# Side-chain swaps in a minibinder against FliW

The target is the flagellar assembly protein FliW from an unclassified Cellulomonas.

Target sequence: MTADLVDAARRTHLPEHLHLQAPMPGLAGYEDFTLTPLDDAGVLYALRSEPEGARPVRLFVVDPAVFFPEYAPVLDADVLTALGTDRAHAVRLVVVRPAEGGEPPTANLLAPLVLDPVSGTAVQTVLTEDWPLRAPLAPAA

Starting binder sequence: SEEERREREEILKFYEELAKKVEEYQKFMRENYGKLSKEEKRRIREKMLAKIKREIDEEKKKFKGRHEGLFTIIAVVLHLAIMAFDDDVLNGNQ

This is the structural model for those sequences.
């Protein structure tokens, strides 16, 4: 499977503001984020929060379909209902760790950030399937 | 398909050469991290991002719109490698 299957015509318009229904692990108090695209194809985004009285944080998220075309996780129906969306409309982004000590950047495929693109309501949910927590991001031939 | 495979191999060689430049940047940042102000780190990082974007855009022209997905992956991977040295970026368990 090559990246060419997700080529060129990809144009994704996601909401500029996300409200997380629960904080991500280790980020108590960080529930409102801005989502800013960092590339022209809408694959890499910065996810930022600066709550009053707390240190600003920045995470990176990617559209996993570009890197992992076979990534098709089963989303819990209760998660979709709580977001006010359905399986056909929900968007999945994955948190990416930038490179660490000379290693490639990695994506958390085990716990996607699932969002309703209409409302901007989102939650990070841990999947029950065996997906890697730290999947390497690298170009492939 | 043979031409497509050959072109992808050429692009991966381009990626490897560009990745070496990012590795040199990473080595510099690792060795000088505590000596640089936040503003100096930002300027150096932004310069490297602009350089990488410029080189990728120039290489893409050789392929006249072919292989855009592969170039997007290369751009994203290198962007993330450069951003590893941003003070505000979390490297937690999220």
């Amino acid at each position: 499977m090559t990246a060419d299957l997700v080529d060129a015509a990809r144009r994704t318009h996601l909401p500029e503001h996300l409200h997380l229904q629960a904080p991500m692990p280790g980020l108590a108090g960080y529930e409102d984020f801005t989502l800013t695209p960092l590339d022209d194809a809408g694959v890499l985004y910065a996810l930022r929060s600066e709550p009053e009285g707390a240190r600003p944080v920045r995470l990176f998220v990617v559209d996993p379909a570009v890197f992992f075309p076979e990534y098709a996780p089963v989303l819990d129906a209760d998660v979709l209902t709580a977001l006010g969306t359905d399986r056909a409309h929900a968007v999945r982004l994955v948190v990416v760790r930038p490179a660490e000590g000379g290693e490639p950047p990695t994506a958390n495929l085990l716990a996607p950030l699932v969002l309703d693109p209409v409302s901007g309501t989102a939650v990070q949910t841990v999947l029950t399937e065996d997906w890697p927590l730290r999947a390497p991001l690298a170009p492939a031939a | 398909s043979e031409e497509e495979r050959r072109e992808r191999e050429e692009i991966l060689k381009f990626y490897e050469e560009l990745a070496k430049k990012v590795e040199e940047y990473q080595k510099f940042m690792r060795e000088n991290y505590g000596k640089l102000s936040k503003e100096e780190k930002r300027r150096i990082r932004e310069k490297m991002l602009a350089k990488i974007k410029r080189e990728i855009d120039e290489e893409k022209k050789k392929f006249k719109g072919r292989h855009e997905g592969l170039f997007t992956i290369i751009a994203v991977v290198l962007h993330l490698a450069i951003m590893a040295f941003d003070d505000d970026v979390l490297n937690g368990n999220q």

Every structure and outcome described here is predicted, and none rests on a measurement.

## Trial 1: E4F+H67K+L70A

E4F+H67K+L70A likely makes the binder looser than the starting design. Binder positions 4 and 67 have no lasting contact with FliW before or after the swaps. L70, on helix 3, grazes target P139 and A140, and the shorter alanine loses that touch. So small a change hardly explains the result.

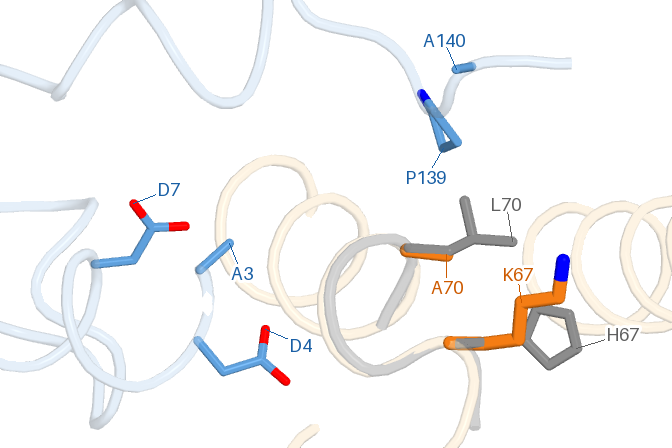
L70A and H67K with target D7, P139 and A140; old side chains are gray, new ones orange and target residues blue. Dashes in these pictures mark polar contacts in a single prediction; a bond that most other predictions lack is treated as absent in the text.

## Trial 2: N91D+G92W+N93D

Predicted binding worsens with N91D+G92W+N93D. In the binder's tail, both aspartates form salt bridges with target R97, and D93 also pairs with target R134. However, D91 lies near the like charge of target E100, and W92 trades glycine's backbone hydrogen bond to R97 for packing against target V95. Binder Q94 shifts its packing from target M24 and L27 to P25. These costs may outweigh the new salt bridges.

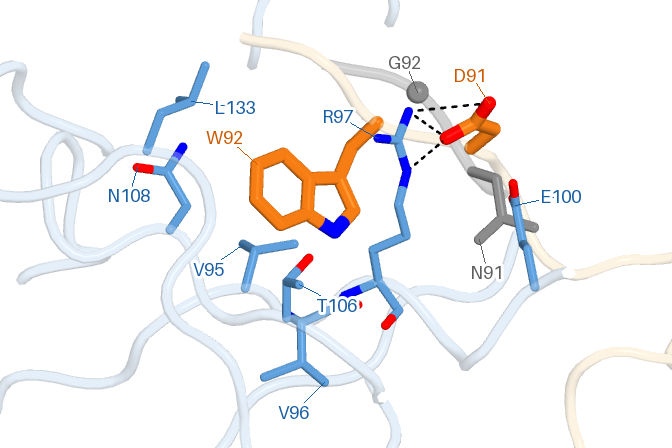
G92W and N91D with target V95, R97 and E100.

## Trial 3: I73W

The I73W variant shows reduced binding in the prediction. On helix 3, I73 rests against target V66, F67 and P139. Tryptophan leaves V66, reaches target L137 and A138, and hydrogen-bonds to the L137 backbone. Meanwhile binder Y15 and I74 lose P139, and binder L12 loses target A141, suggesting that the bulky ring displaces the target's C-terminal stretch.

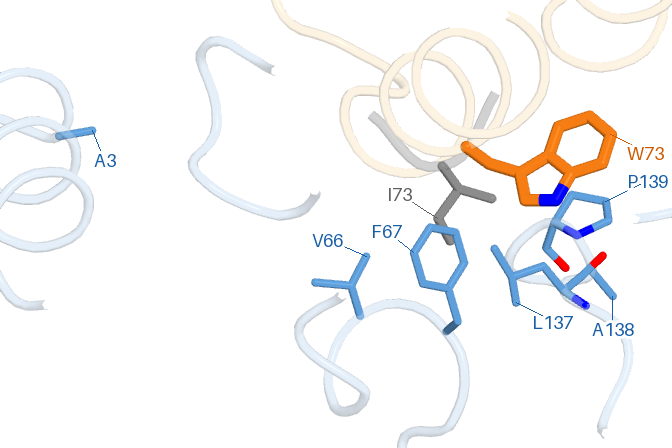
I73W with target V66, F67, L137, A138 and P139.

## Trial 4: Y15L

Y15L is expected to give a looser binder than the starting design. The tyrosine, on helix 1, lies against target P139, a favorable pairing of aromatic ring and proline. Leucine only brushes it, and binder L12 and I74 lose their contacts with target A141 and P139, respectively.

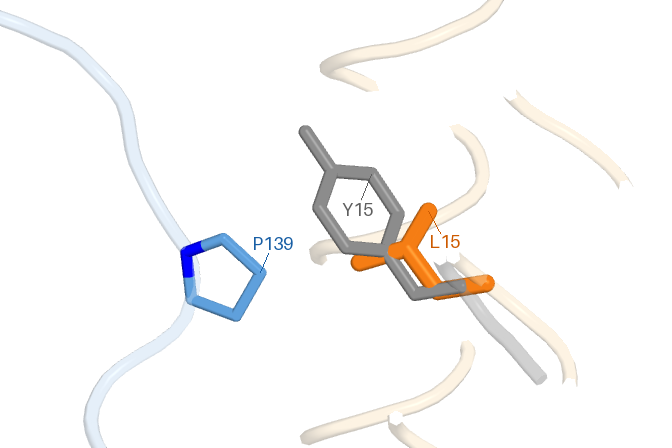
Y15L with target P139.

## Trial 5: E68D+L80Q+V89L

Computed binding worsens greatly with E68D+L80Q+V89L. Beforehand, binder L80 sits among target L44, F60, V96 and P105, binder V89 meets target F60 and P98, and binder E68 skims target D7. The variant cannot be placed reliably on FliW, so its contacts are unknown. A polar glutamine in the hydrophobic patch is a plausible cause, though it is not tested alone.

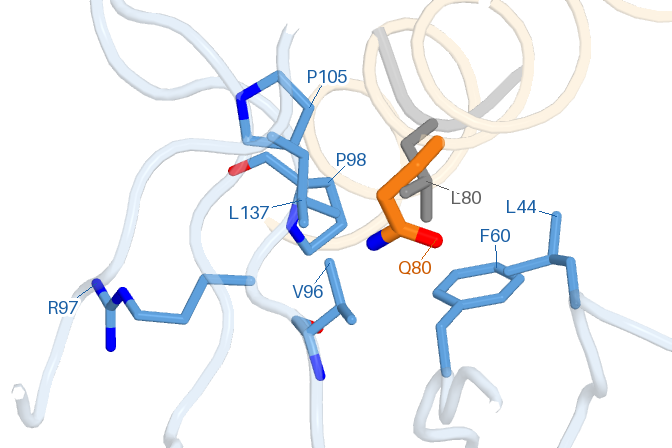
L80Q, laid onto the earlier design's pose, with target L44, F60, V96 and P105.

## Trial 6: Y15V

The Y15V variant shows weaker modelled binding. Valine makes no stable contact with target P139, and binder L12 and I74 again lose their hold on the target's end. Both aliphatic replacements thus suggest that a ring at position 15 steadies this stretch.

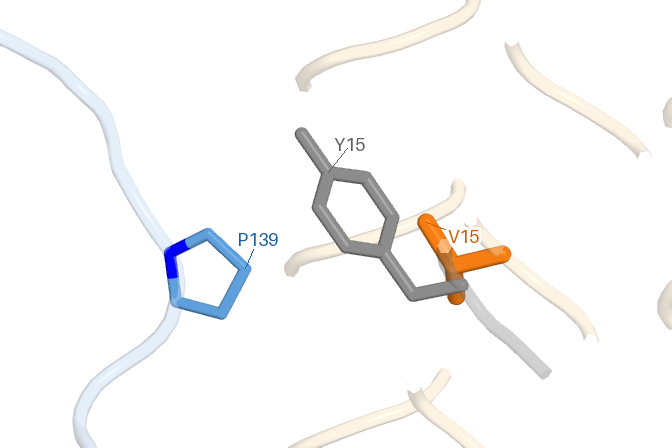
Y15V with target P139.

## Trial 7: I73K

I73K is predicted to make the binder tighter than the starting design, and it is carried forward. Lysine keeps the contacts with target V66, F67 and P139, presumably through its methylene groups while its charge stays solvated. Binder L70 settles against P139, and binder L12 loses target A141. These modest shifts do not clearly account for the gain.

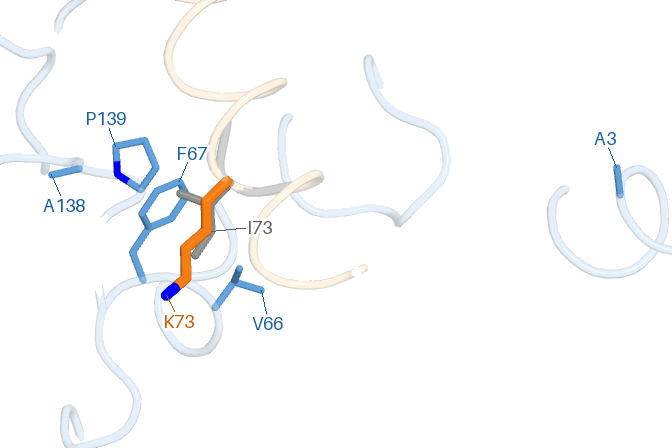
I73K with target V66, F67 and P139.

## Trial 8: L90Y

Predicted binding holds with L90Y, and the swap is not kept. Like leucine, tyrosine at this tail position lies against target L27 and L59 and shares a backbone hydrogen bond with target R58. Its added contact with target V57 brings no evident benefit.

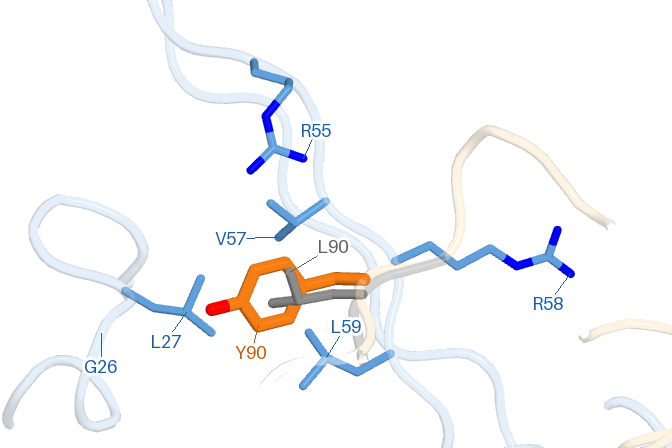
L90Y with target L27, V57, R58 and L59.

## Trial 9: Y15F

The Y15F variant shows essentially unchanged computed binding, so tyrosine stays. Phenylalanine preserves the packing against target P139. Set beside leucine and valine, it implies that the ring matters and the hydroxyl is dispensable.

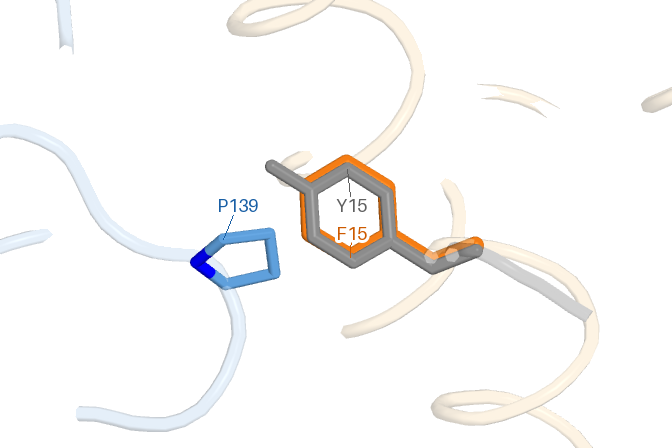
Y15F with target P139.

## Trial 10: K53V+K73S+D86S

K53V+K73S+D86S likely gives a looser binder than the best design so far. V53, on helix 2, gives up a salt bridge to target D40, and S86 reduces one with target R58 to a hydrogen bond. S73 loses target V66 but bonds to the backbone of target A140. Binder D88 takes up a salt bridge with R58, apparently without making good the combined losses.

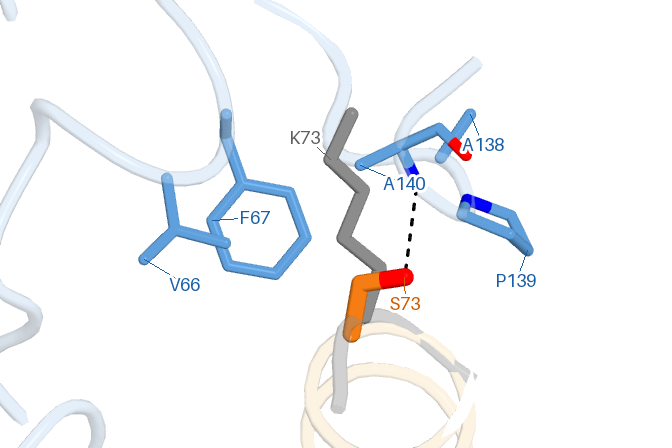
K73S with target V66, F67, P139 and A140.

## Trial 11: L12V+K73W+A84L

Modelled binding falls sharply with L12V+K73W+A84L. Binder V12 loses the contact with target A140, and binder L84 sets a hydrophobic group against the charged target E100. W73 repeats its earlier shift from target V66 toward L137, and binder Y15 and I74 again lose target P139. Tryptophan probably contributes, but the size of the drop belongs to all three swaps.

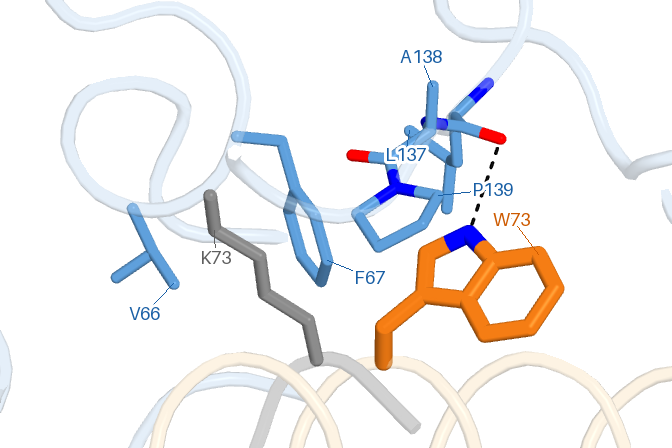
K73W with target V66, F67, L137 and P139.

## Trial 12: K73L+D86W+N93E

The K73L+D86W+N93E variant shows greatly reduced predicted binding. L73 keeps lysine's packing partners, although binder L70 loses target P139. W86 forfeits the salt bridge to target R58 and scarcely reaches that residue. E93 finds no steady partner, and binder Q94 loses its hydrogen bond to the backbone of target P25. The lost polar links may explain much of the decline.

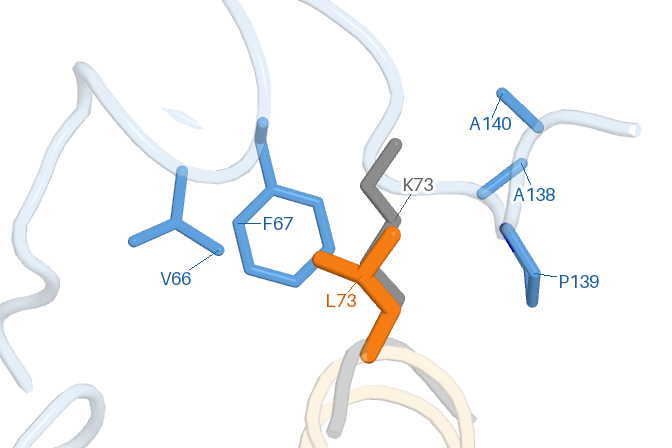
K73L with target V66, F67 and P139.

## Trial 13: A81K+L90F+N91L

A81K+L90F+N91L is expected to make the binder tighter than the best design so far, and all three swaps join I73K. On helix 3, A81 only grazes target A99, whereas lysine lies along target P105 and hydrogen-bonds to the backbone of target G101 and E103. Its long reach and terminal amine suit a loop's exposed carbonyls. Binder Q26 also gains a bond to the A99 backbone.

In the tail, F90 retains leucine's contacts, and L91 turns a glancing touch on target P98 into hydrophobic packing. The share of each swap is unresolved.

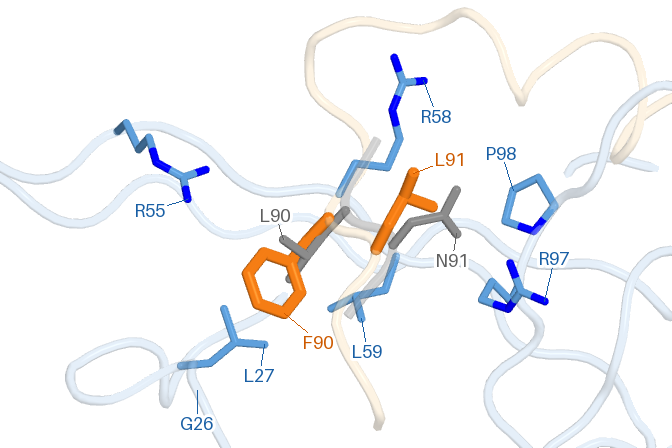
L90F and N91L with target L27, R58, L59 and P98.

## Trial 14: L80D

Computed binding worsens severely with L80D. Aspartate stays beside target F60 and P105 and meets P98, but loses L44 and V96. Neighboring binder H79 also parts from target L38 and L44. Stripping water from a carboxylate in this nonpolar patch is the probable penalty.

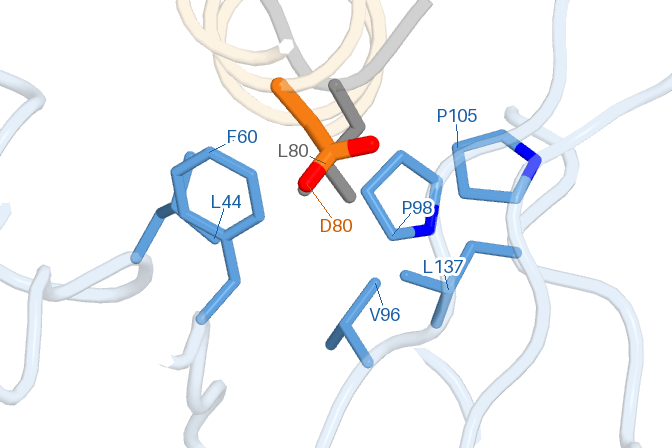
L80D with target L44, F60, V96, P98 and P105.

## Trial 15: V76G

The V76G variant shows reduced binding in the model. One helical turn from L80, binder V76 fits against target V43, L44 and F67. Glycine keeps only a faint touch on L44, probably leaving a gap, and may also destabilize helix 3.

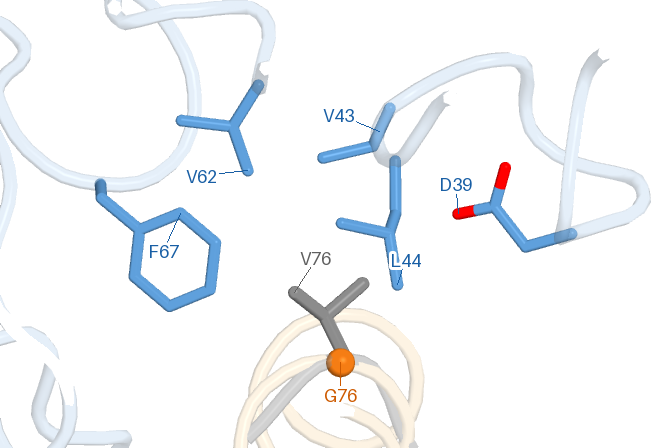
V76G with target V43, L44 and F67.

## Trial 16: Q26H+T72Y+K81I

Q26H+T72Y+K81I is predicted to make the binder far looser than the best design so far. H26 loses glutamine's hydrogen bonds to the backbone of target A99 and G101. I81 touches target A99 and P105, but its side chain cannot bond to G101 or E103. Y72 contacts target A41 in place of V43. Releasing the target loop from two binder positions at once may be the main cost.

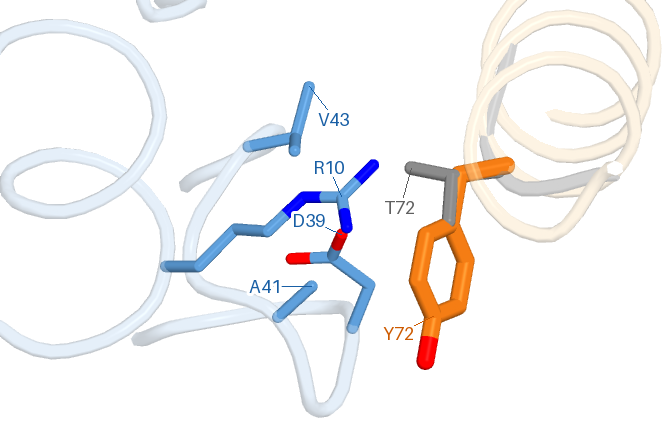
T72Y with target A41 and V43.

## Trial 17: K81S

Predicted binding worsens with K81S. Serine can donate a hydrogen bond, but appears too short to reach the backbone of target G101 and E103, and it only skims A99 and P105. Binder Q26 also loses its bond to A99. This single swap supports a contribution from K81 itself.

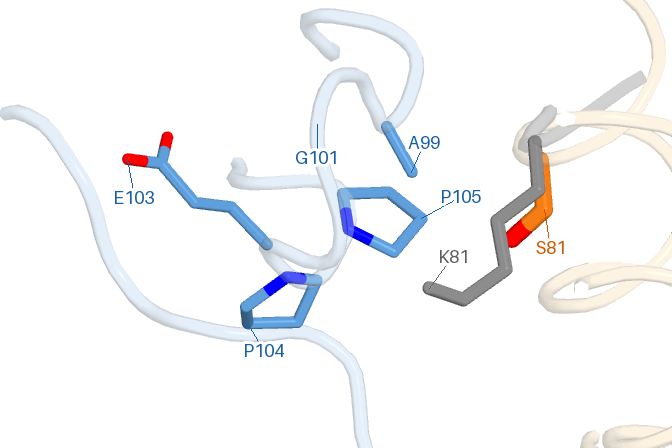
K81S with target A99, G101, E103 and P105.

## Trial 18: L70F+L80K+F90Y

The L70F+L80K+F90Y variant shows much weaker computed binding. No dependable arrangement of the complex emerges, so only the former contacts offer guidance. Tyrosine is tolerated at binder position 90 in trial 8, and F70 is untested alone beside target P139. Suspicion falls on K80, which, like glutamine and aspartate, would bring a polar group to the patch around target L44 and F60.

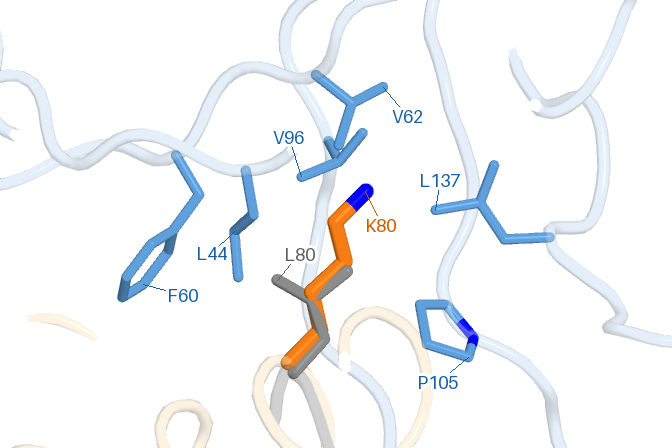
L80K, laid onto the earlier design's pose, with target L44, F60, V96 and P105.

## The resulting design: I73K+A81K+L90F+N91L

The best design overall comes from trial 13. It is predicted to bind far better than the starting design, and its interface is modelled with confidence.

Final binder sequence: SEEERREREEILKFYEELAKKVEEYQKFMRENYGKLSKEEKRRIREKMLAKIKREIDEEKKKFKGRHEGLFTKIAVVLHLKIMAFDDDVFLGNQ

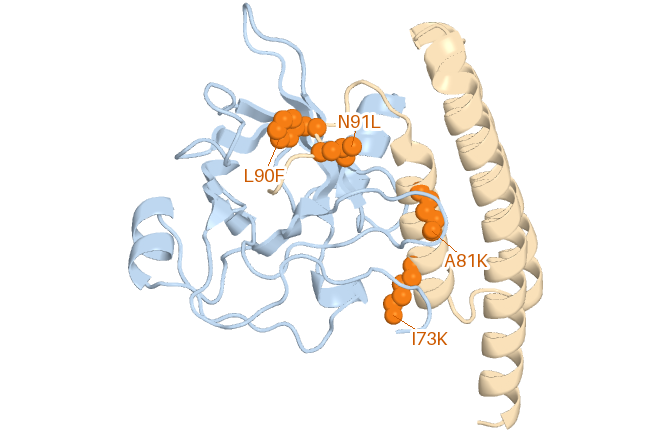
The whole complex, with FliW pale blue, the binder pale orange and the side chains of I73K+A81K+L90F+N91L as orange spheres.

## What FliW asks of a binder

The predictions favor a hydrophobic center on helix 3, with V76 and L80 covering target V43, L44, F60, F67, V96 and P105. Long, flexible side chains suit its edges: K73 lies across target V66, F67 and P139, while K81, alongside binder Q26, hydrogen-bonds to the backbone of the target loop from A99 to E103. Binder position 15 does best with an aromatic ring against target P139.

In the tail, position 90 appears to accept leucine, phenylalanine or tyrosine against target L27 and L59, and L91 covers target P98. The salt bridges from binder K53 and D86 to target D40 and R58 seem worth keeping, although the evidence for them, as for L91, comes only from combined swaps.

The predictions disfavor polar or charged residues at binder position 80, glycine at 76, tryptophan at 73, aliphatic side chains at 15 and a short one at 81. New contacts tend not to pay when they displace established packing.